Swaps on a nanobody against a TF-B3 domain-containing protein

The target is a TF-B3 domain-containing protein from Erythranthe guttata, with this sequence: MQRAAELLARLEQEYNLPSFVKCMLPSNVSQGFWLHLPKKFCTVNLPNEDTPVVLVDELGREHTTSYLLGRNGLSAGWRAFSMKHKLLKGDLLIFLLTEPCKFKVIHFF
The starting design is a nanobody with this sequence: QVQLVESGGGLVQAGGSLRLSCAASGFTRRPIKAAWYRQAPGKEREWVAAILIDTGATKYADSVKGRFTISRDNAKNTVYLQMNSLKPEDTAVYYCYVTNLYDYWGQGTQVTVSA

Computed backbone of the complex, before any changes:
Amino acid sequence: MQRAAELLARLEQEYNLPSFVKCMLPSNVSQGFWLHLPKKFCTVNLPNEDTPVVLVDELGREHTTSYLLGRNGLSAGWRAFSMKHKLLKGDLLIFLLTEPCKFKVIHFF
Amino acid sequence: QVQLVESGGGLVQAGGSLRLSCAASGFTRRPIKAAWYRQAPGKEREWVAAILIDTGATKYADSVKGRFTISRDNAKNTVYLQMNSLKPEDTAVYYCYVTNLYDYWGQGTQVTVSA
Repeated sequence: MQRAAELLARLEQEYNLPSFVKCMLPSNVSQGFWLHLPKKFCTVNLPNEDTPVVLVDELGREHTTSYLLGRNGLSAGWRAFSMKHKLLKGDLLIFLLTEPCKFKVIHFF
Repeated sequence: QVQLVESGGGLVQAGGSLRLSCAASGFTRRPIKAAWYRQAPGKEREWVAAILIDTGATKYADSVKGRFTISRDNAKNTVYLQMNSLKPEDTAVYYCYVTNLYDYWGQGTQVTVSA
């Protein structure tokens, strides 16, 4: 995590886009496939309602997920994304909000 | 304008080695990560190896771990893929990939491994 905080600060300076880093937990990638998002981020940057959220991977492929307001997280569609990219616990992902409800996702170790 | 130029591909017999290079130029914002992908005929483009530009940390696909090595020379803005113990199933077009906020791809270099 020490290098992730430094990278995130650099990204905020260079791109001025809402972003966060998420370290993969077993509940995200092997047990339940649920991805909690930072509550403050969601409050500021995502709609105040359940809504589709698109994740764009490094190949430009779009993955539609379901953002659930009541739990501040991604549910439907996240399992498919996680499995397609073979995510493991401990993997770091950078989420950059490039358009309303659309994130570029960079797989950062 | 960003350019990624791959080189080092070719025809090699199984068990042989090749070294791919990807020379990068034209970046105004420092890259985050570089990677190699490959695509065999009739298959999806698949990830092979990645390196974080700032730290040098690396990660490999299981199919190449122990045989391939990704490295970078930041002074030359160049990323390398050393491929040892090549197998016919490594035959593909290999693509250099670099990302910062935007994704950049090279045009690809053919690697052919004969039995």
The structures and binding effects described here are all computed estimates, and only experiments could confirm them.

1. Problem: The starting design is the first running best. In its CDR1, R30 makes a backbone H-bond to the target's R10 and packs against that residue despite the like charge. What does the swap R30S do?
Solution: The two designs are expected to bind about equally well, so the starting design stays the running best. S30 now makes a backbone H-bond to the target's E14 and no longer packs on R10. Perhaps losing that packing and shedding a like charge roughly cancel.

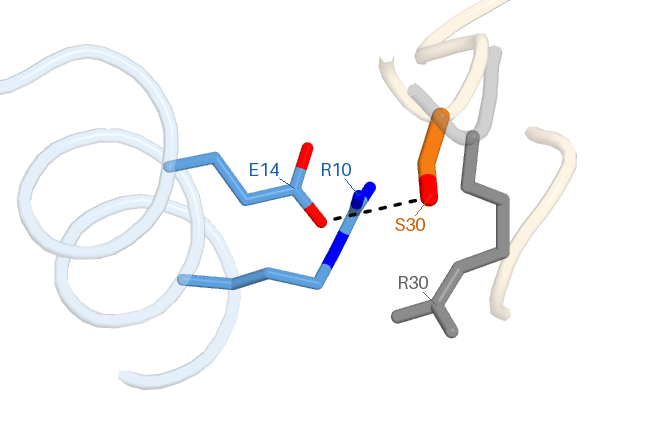
Close-up of R30S, with the old side chain in gray, the new one in orange and the target's R10 and E14 in blue. These views use one predicted model apiece and draw its polar contacts as dashes; only those that persist from model to model count as bonds in the text.

2. Problem: Next door in CDR1, R29 uses its side chain to H-bond to the backbone of the target's E14, and it packs on Y15. How does the starting design respond to R29Y?
Solution: No real change is expected in binding, and the running best is still the starting design. Y29 loses the H-bond but packs on both E14 and Y15 of the target. Broad aromatic contact may make up for the missing bond.

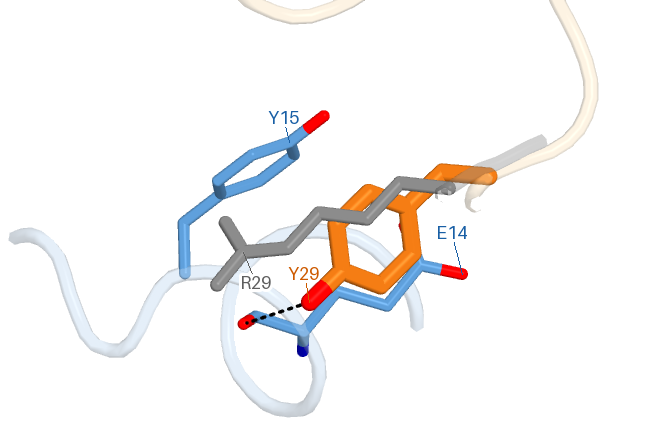
Close-up of R29Y beside the target's E14 and Y15.

3. Problem: This round makes two swaps in the starting design, R29Y again and T55E. T55 sits in CDR2 and packs on the target's R3. What happens when both change?
Solution: The double swap is expected to be a stronger binder, and it becomes the running best. Y29 makes the same contacts as in round 2, while E55 still packs on R3. Since R29Y alone changed little, the gain points to T55E or to the pairing; an acid beside a basic arginine is a likely reason.

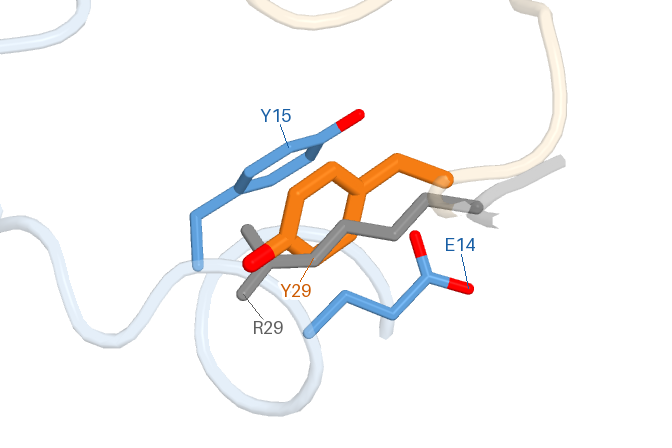
Close-up of R29Y in this round, with the target's E14 and Y15.

4. Problem: R30S returns, now joined by A57L. R30 lies near the target's R10, and A57, in CDR2, packs on the target's F109. Can the new running best take both swaps?
Solution: It is expected to be a weaker binder this way, so neither swap is kept. S30 H-bonds to E14 through both backbone and side chain. L57 packs on F108 instead of F109, and A50 loses its own contact with F109. The bulkier leucine may disturb this patch, but the round cannot separate the two swaps.

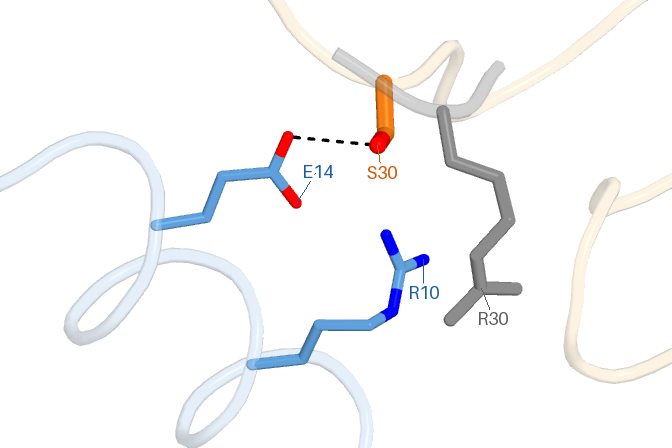
Close-up of R30S with the target's R10 and E14.

5. Problem: T99, in CDR3, only grazes the target's K104 and I106. Would a long, charged side chain find more to hold there, as in T99R?
Solution: Here the prediction falls sharply: the variant is expected to be a much weaker binder, and the running best stands. The model cannot place R99 with any confidence, so its contacts are unknown. A plausible reason is that a second positive charge is unwelcome near K104.

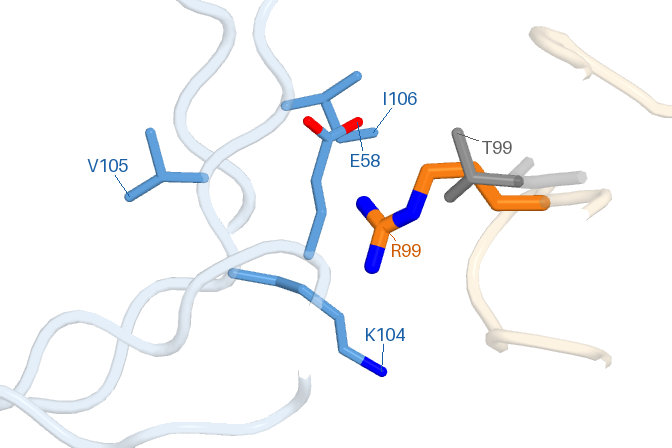
Close-up of T99R near the target's E58, K104, V105 and I106.

6. Problem: Three swaps come together: I53V and A57L in CDR2, and T99V in CDR3. I53 has no steady contact with the target, A57 packs on F109, and T99 brushes K104 and I106. What is the combined effect?
Solution: The triple swap is expected to be a weaker binder and is dropped. V99 does pack on the target's I106, but L57 touches nothing steadily, and V53 is as idle as I53 was. Losing the contact between position 57 and F109, as also happened in round 4, may contribute, though no single swap can be blamed.

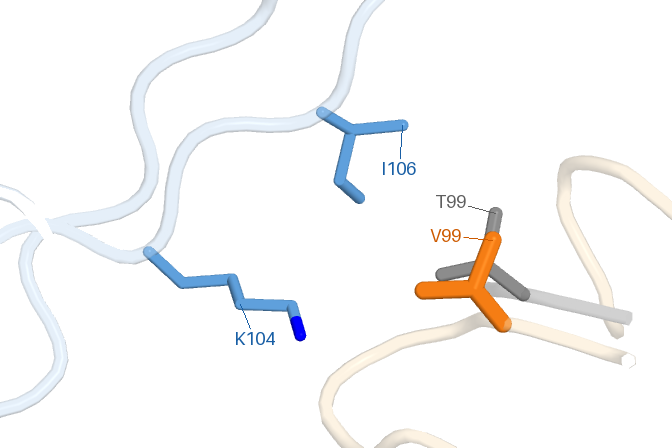
Close-up of T99V with the target's K104 and I106.

7. Problem: Another trio is P31E in CDR1, L52I in CDR2 and Y97K in CDR3. P31 barely meets the target's R10, L52 packs on F108 and F109, and Y97 packs on E58. Do these swaps help together?
Solution: They are expected to give a stronger binder, which becomes the running best. K97 packs on E58, forms a salt bridge with it and H-bonds to its backbone. I52 keeps both phenylalanine contacts, and E31 has no steady contact. The new pairing of opposite charges at E58 is a likely contributor, but the three swaps are not tested apart.

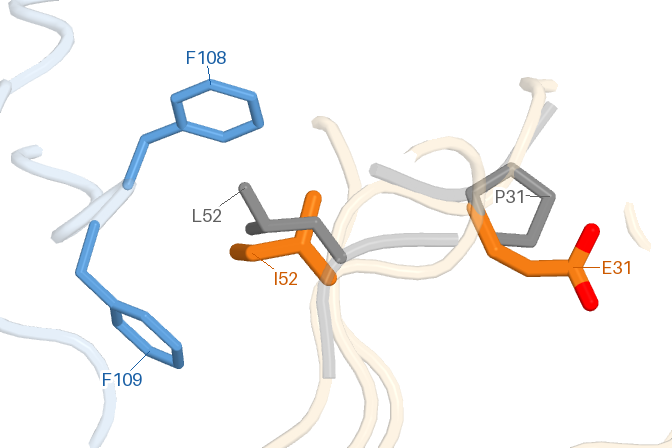
Close-up of P31E and L52I with the target's F108 and F109.

8. Problem: K59, in CDR2, forms a salt bridge with the target's D91 and packs on F109. What if its charge is reversed by K59E?
Solution: With this single swap the design is expected to be a weaker binder, and the running best is unchanged. E59 still packs on F109, but the salt bridge is gone. The likely reason is simple: a negative side chain cannot pair with the negative D91.

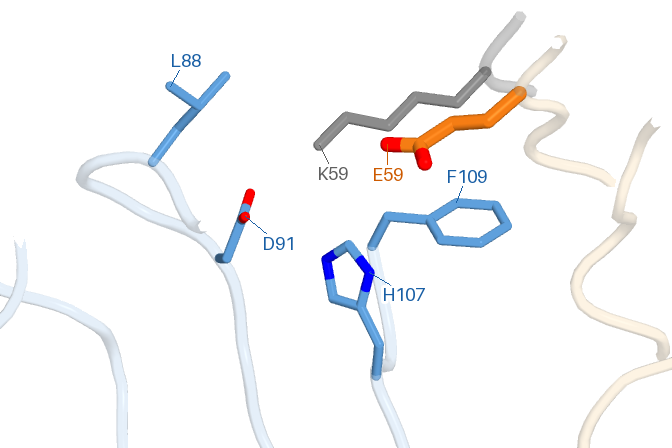
Close-up of K59E with the target's L88, D91, H107 and F109.

9. Problem: This round combines D54A in CDR2 with Y102G and D103N in CDR3. D54 forms a salt bridge with the target's R10, and Y102 skims K104. D103 forms a salt bridge with K104 and packs on E58 despite the like charge. What follows from changing all three?
Solution: The result is expected to be a much weaker binder, so none of the swaps is carried forward. A54 only brushes the target's L7. G102 makes a backbone H-bond to K104, and N103 H-bonds to K104 too. Removing two acids that face basic residues probably hurts, but their shares are unknown.

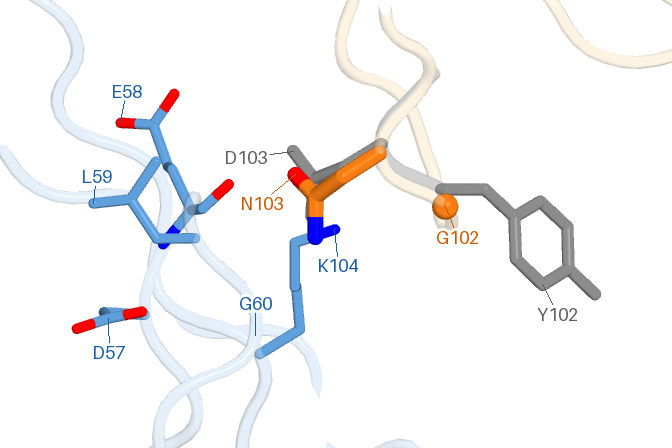
Close-up of Y102G and D103N with the target's D57, E58, L59, G60 and K104.

10. Problem: D54A now appears alone. How much rests on the salt bridge between D54 and the target's R10?
Solution: Enough to show: the variant is expected to be a weaker binder, and D54 stays. A54 hardly touches R10. The binder's R30 turns to a salt bridge with the target's E14, which evidently does not make up the difference. Small, neutral alanine cannot replace the charge pairing, the likeliest reason for the loss.

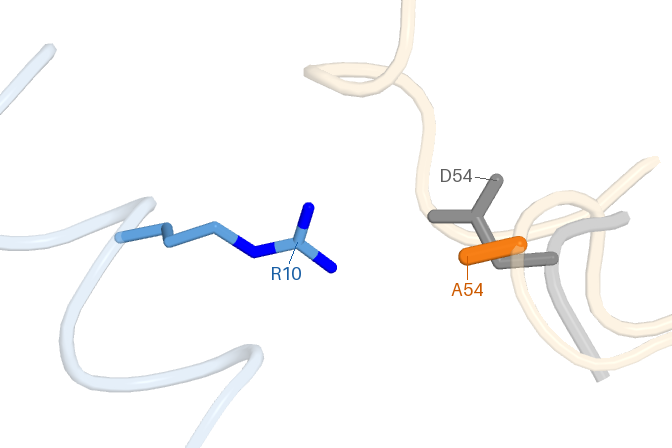
Close-up of D54A with the target's R10.

11. Problem: I32, in CDR1, packs on the target's Y15 and F108. Does it matter if this greasy side chain is exchanged for another of the same size, through I32L?
Solution: It does, for the variant is expected to be a stronger binder and becomes the running best. L32 keeps F108 and packs on L11 rather than Y15. Both residues suit a greasy pocket, and the contacts alone do not explain why leucine comes out ahead.

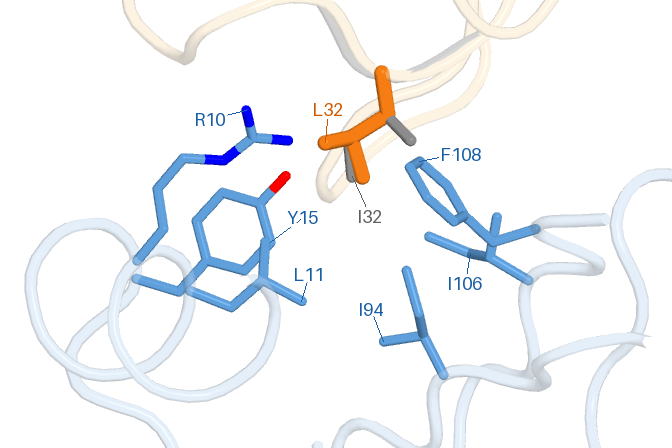
Close-up of I32L with the target's R10, L11, Y15, I94, I106 and F108.

12. Problem: R30S is tried with I52L. R30 packs on the target's R10 and makes a backbone H-bond to E14, while I52 packs on F108 and F109. How does the pair fare?
Solution: Together they are expected to make a weaker binder, and the running best holds. S30 H-bonds to E14 through backbone and side chain but gives up R10. L52 touches the same two phenylalanines as before. The contacts do not settle which swap costs more.

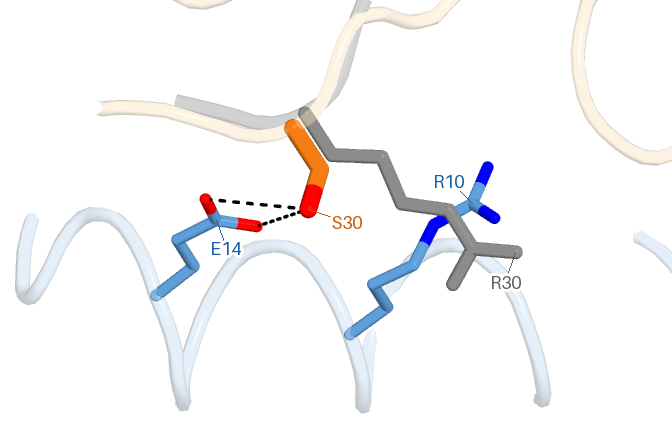
Close-up of R30S with the target's R10 and E14.

13. Problem: K59E, K97Y and D103S change three charged residues at once. K59 pairs with the target's D91, K97 packs on E58 and H-bonds to its backbone, and D103 pairs with K104. Can the interface spare these charges?
Solution: Not according to the model: this is expected to be a weaker binder, and it is set aside. E59 keeps only F109, Y97 still packs on and H-bonds to E58, and S103 H-bonds to K104. Lost charge pairing is the probable cause, with K59E already unfavorable alone in round 8.

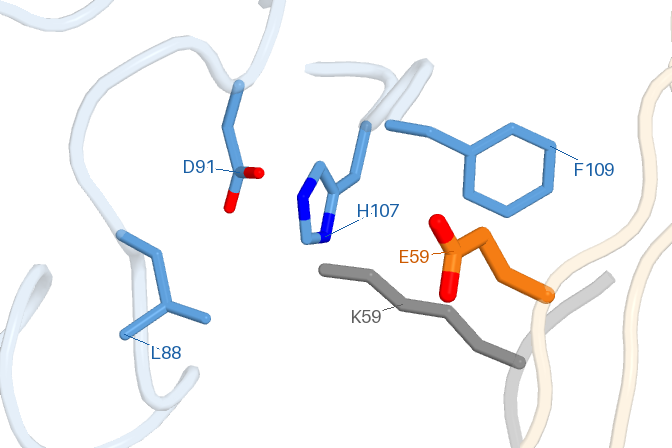
Close-up of K59E with the target's L88, D91, H107 and F109.

14. Problem: D103 forms a salt bridge with the target's K104 and sits against E58, a like charge. Would the uncharged, greasier D103M be an improvement?
Solution: This lone swap is expected to yield a much weaker binder, so D103 remains. M103 packs on the target's E58 and L59 but has no contact with K104. Gaining greasy contact seems a poor trade for an acid that pairs with a lysine.

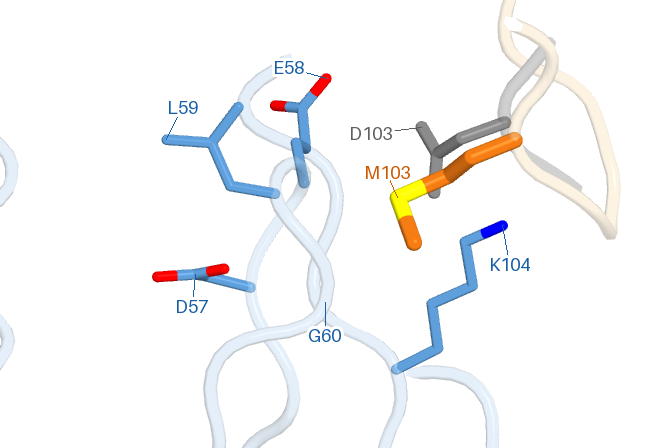
Close-up of D103M with the target's D57, E58, L59, G60 and K104.

15. Problem: R30S, I53V and K97Y go in together. R30 packs on the target's R10, I53 has no steady contact, and K97 holds E58. What does the model say?
Solution: A much weaker binder is expected, and the running best is kept. S30 H-bonds to E14 and, through its backbone, to Y15. V53 remains without steady contact, and Y97 packs on E58 but no longer H-bonds to it. Losing the positive charge beside E58 may matter, though the swaps cannot be separated.

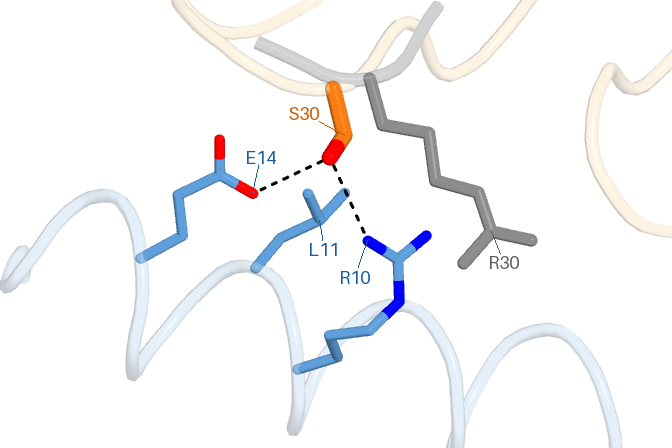
Close-up of R30S with the target's R10, L11 and E14.

16. Problem: I52L is paired with K59E. I52 packs on the target's F108 and F109, and K59 joins D91 in a salt bridge. Does the leucine change the picture?
Solution: The pair is expected to be a weaker binder, and neither swap is kept. L52 makes the same contacts as I52, while E59 now sits close to D91 with a like charge. That clash of charges is the likelier cause, in line with round 8.

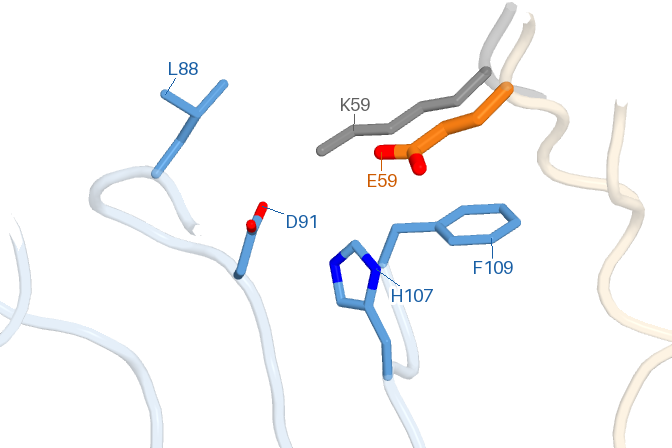
Close-up of K59E with the target's L88, D91, H107 and F109.

17. Problem: R30S, I52L and K97Y are combined. The old residues touch the target's R10 and E14, F108 and F109, and E58, in that order. What is the outcome?
Solution: The design is expected to be a much weaker binder, and the running best stands. S30 merely grazes R10, L52 keeps both phenylalanines, and Y97 packs on E58 without an H-bond. Two positive charges are gone, and the one beside E58 may be the more costly, but this remains a guess.

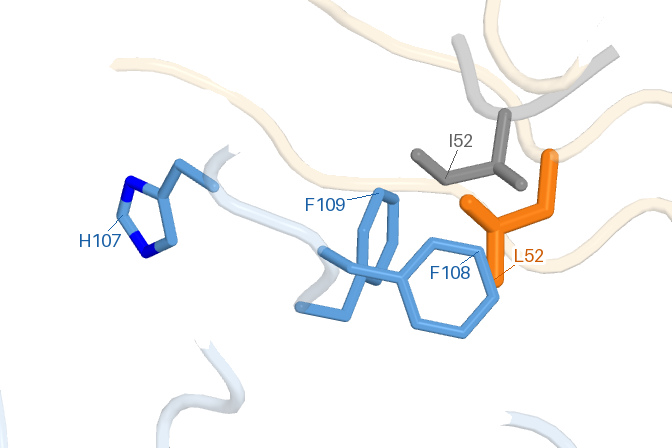
Close-up of I52L with the target's H107, F108 and F109.

The overall best is the design from round 11, which carries R29Y, P31E, I32L, L52I, T55E and Y97K. It is expected to be a much stronger binder than the starting design, though its modelled interface is only moderately certain: QVQLVESGGGLVQAGGSLRLSCAASGFTYRELKAAWYRQAPGKEREWVAAIIIDEGATKYADSVKGRFTISRDNAKNTVYLQMNSLKPEDTAVYYCKVTNLYDYWGQGTQVTVSA

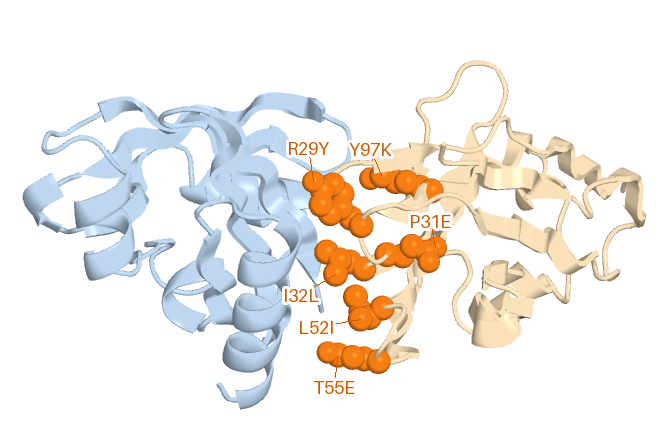
The whole final complex, with the target in pale blue, the binder in pale orange and the side chains that differ from the start as orange spheres.

Problem: What does this target want from a binder?
Solution: The predictions favor matching its charges. Acids suit positions 54 and 103, facing the target's R10 and K104; single swaps support both. An acid at 55, near R3, also looks helpful, though it was tested only alongside R29Y. Lysine suits 59, opposite D91, and probably 97, beside E58, where every test came with other swaps. Greasy side chains suit 32 and 52, against L11, F108 and F109. Leucine is favored at 32; at 52, isoleucine over leucine is unproven. Tyrosine is at least tolerated at 29.

The predictions advise against reversing the charge at 59, neutralizing 54 or 103, or placing arginine at 99. Leucine at 57 appears only in losing combinations, so small alanine is the safer choice. R30S is neutral alone in the starting design but loses in every later combination, so its own effect there is open. K33, L101 and W105 also touch the target, but were never varied.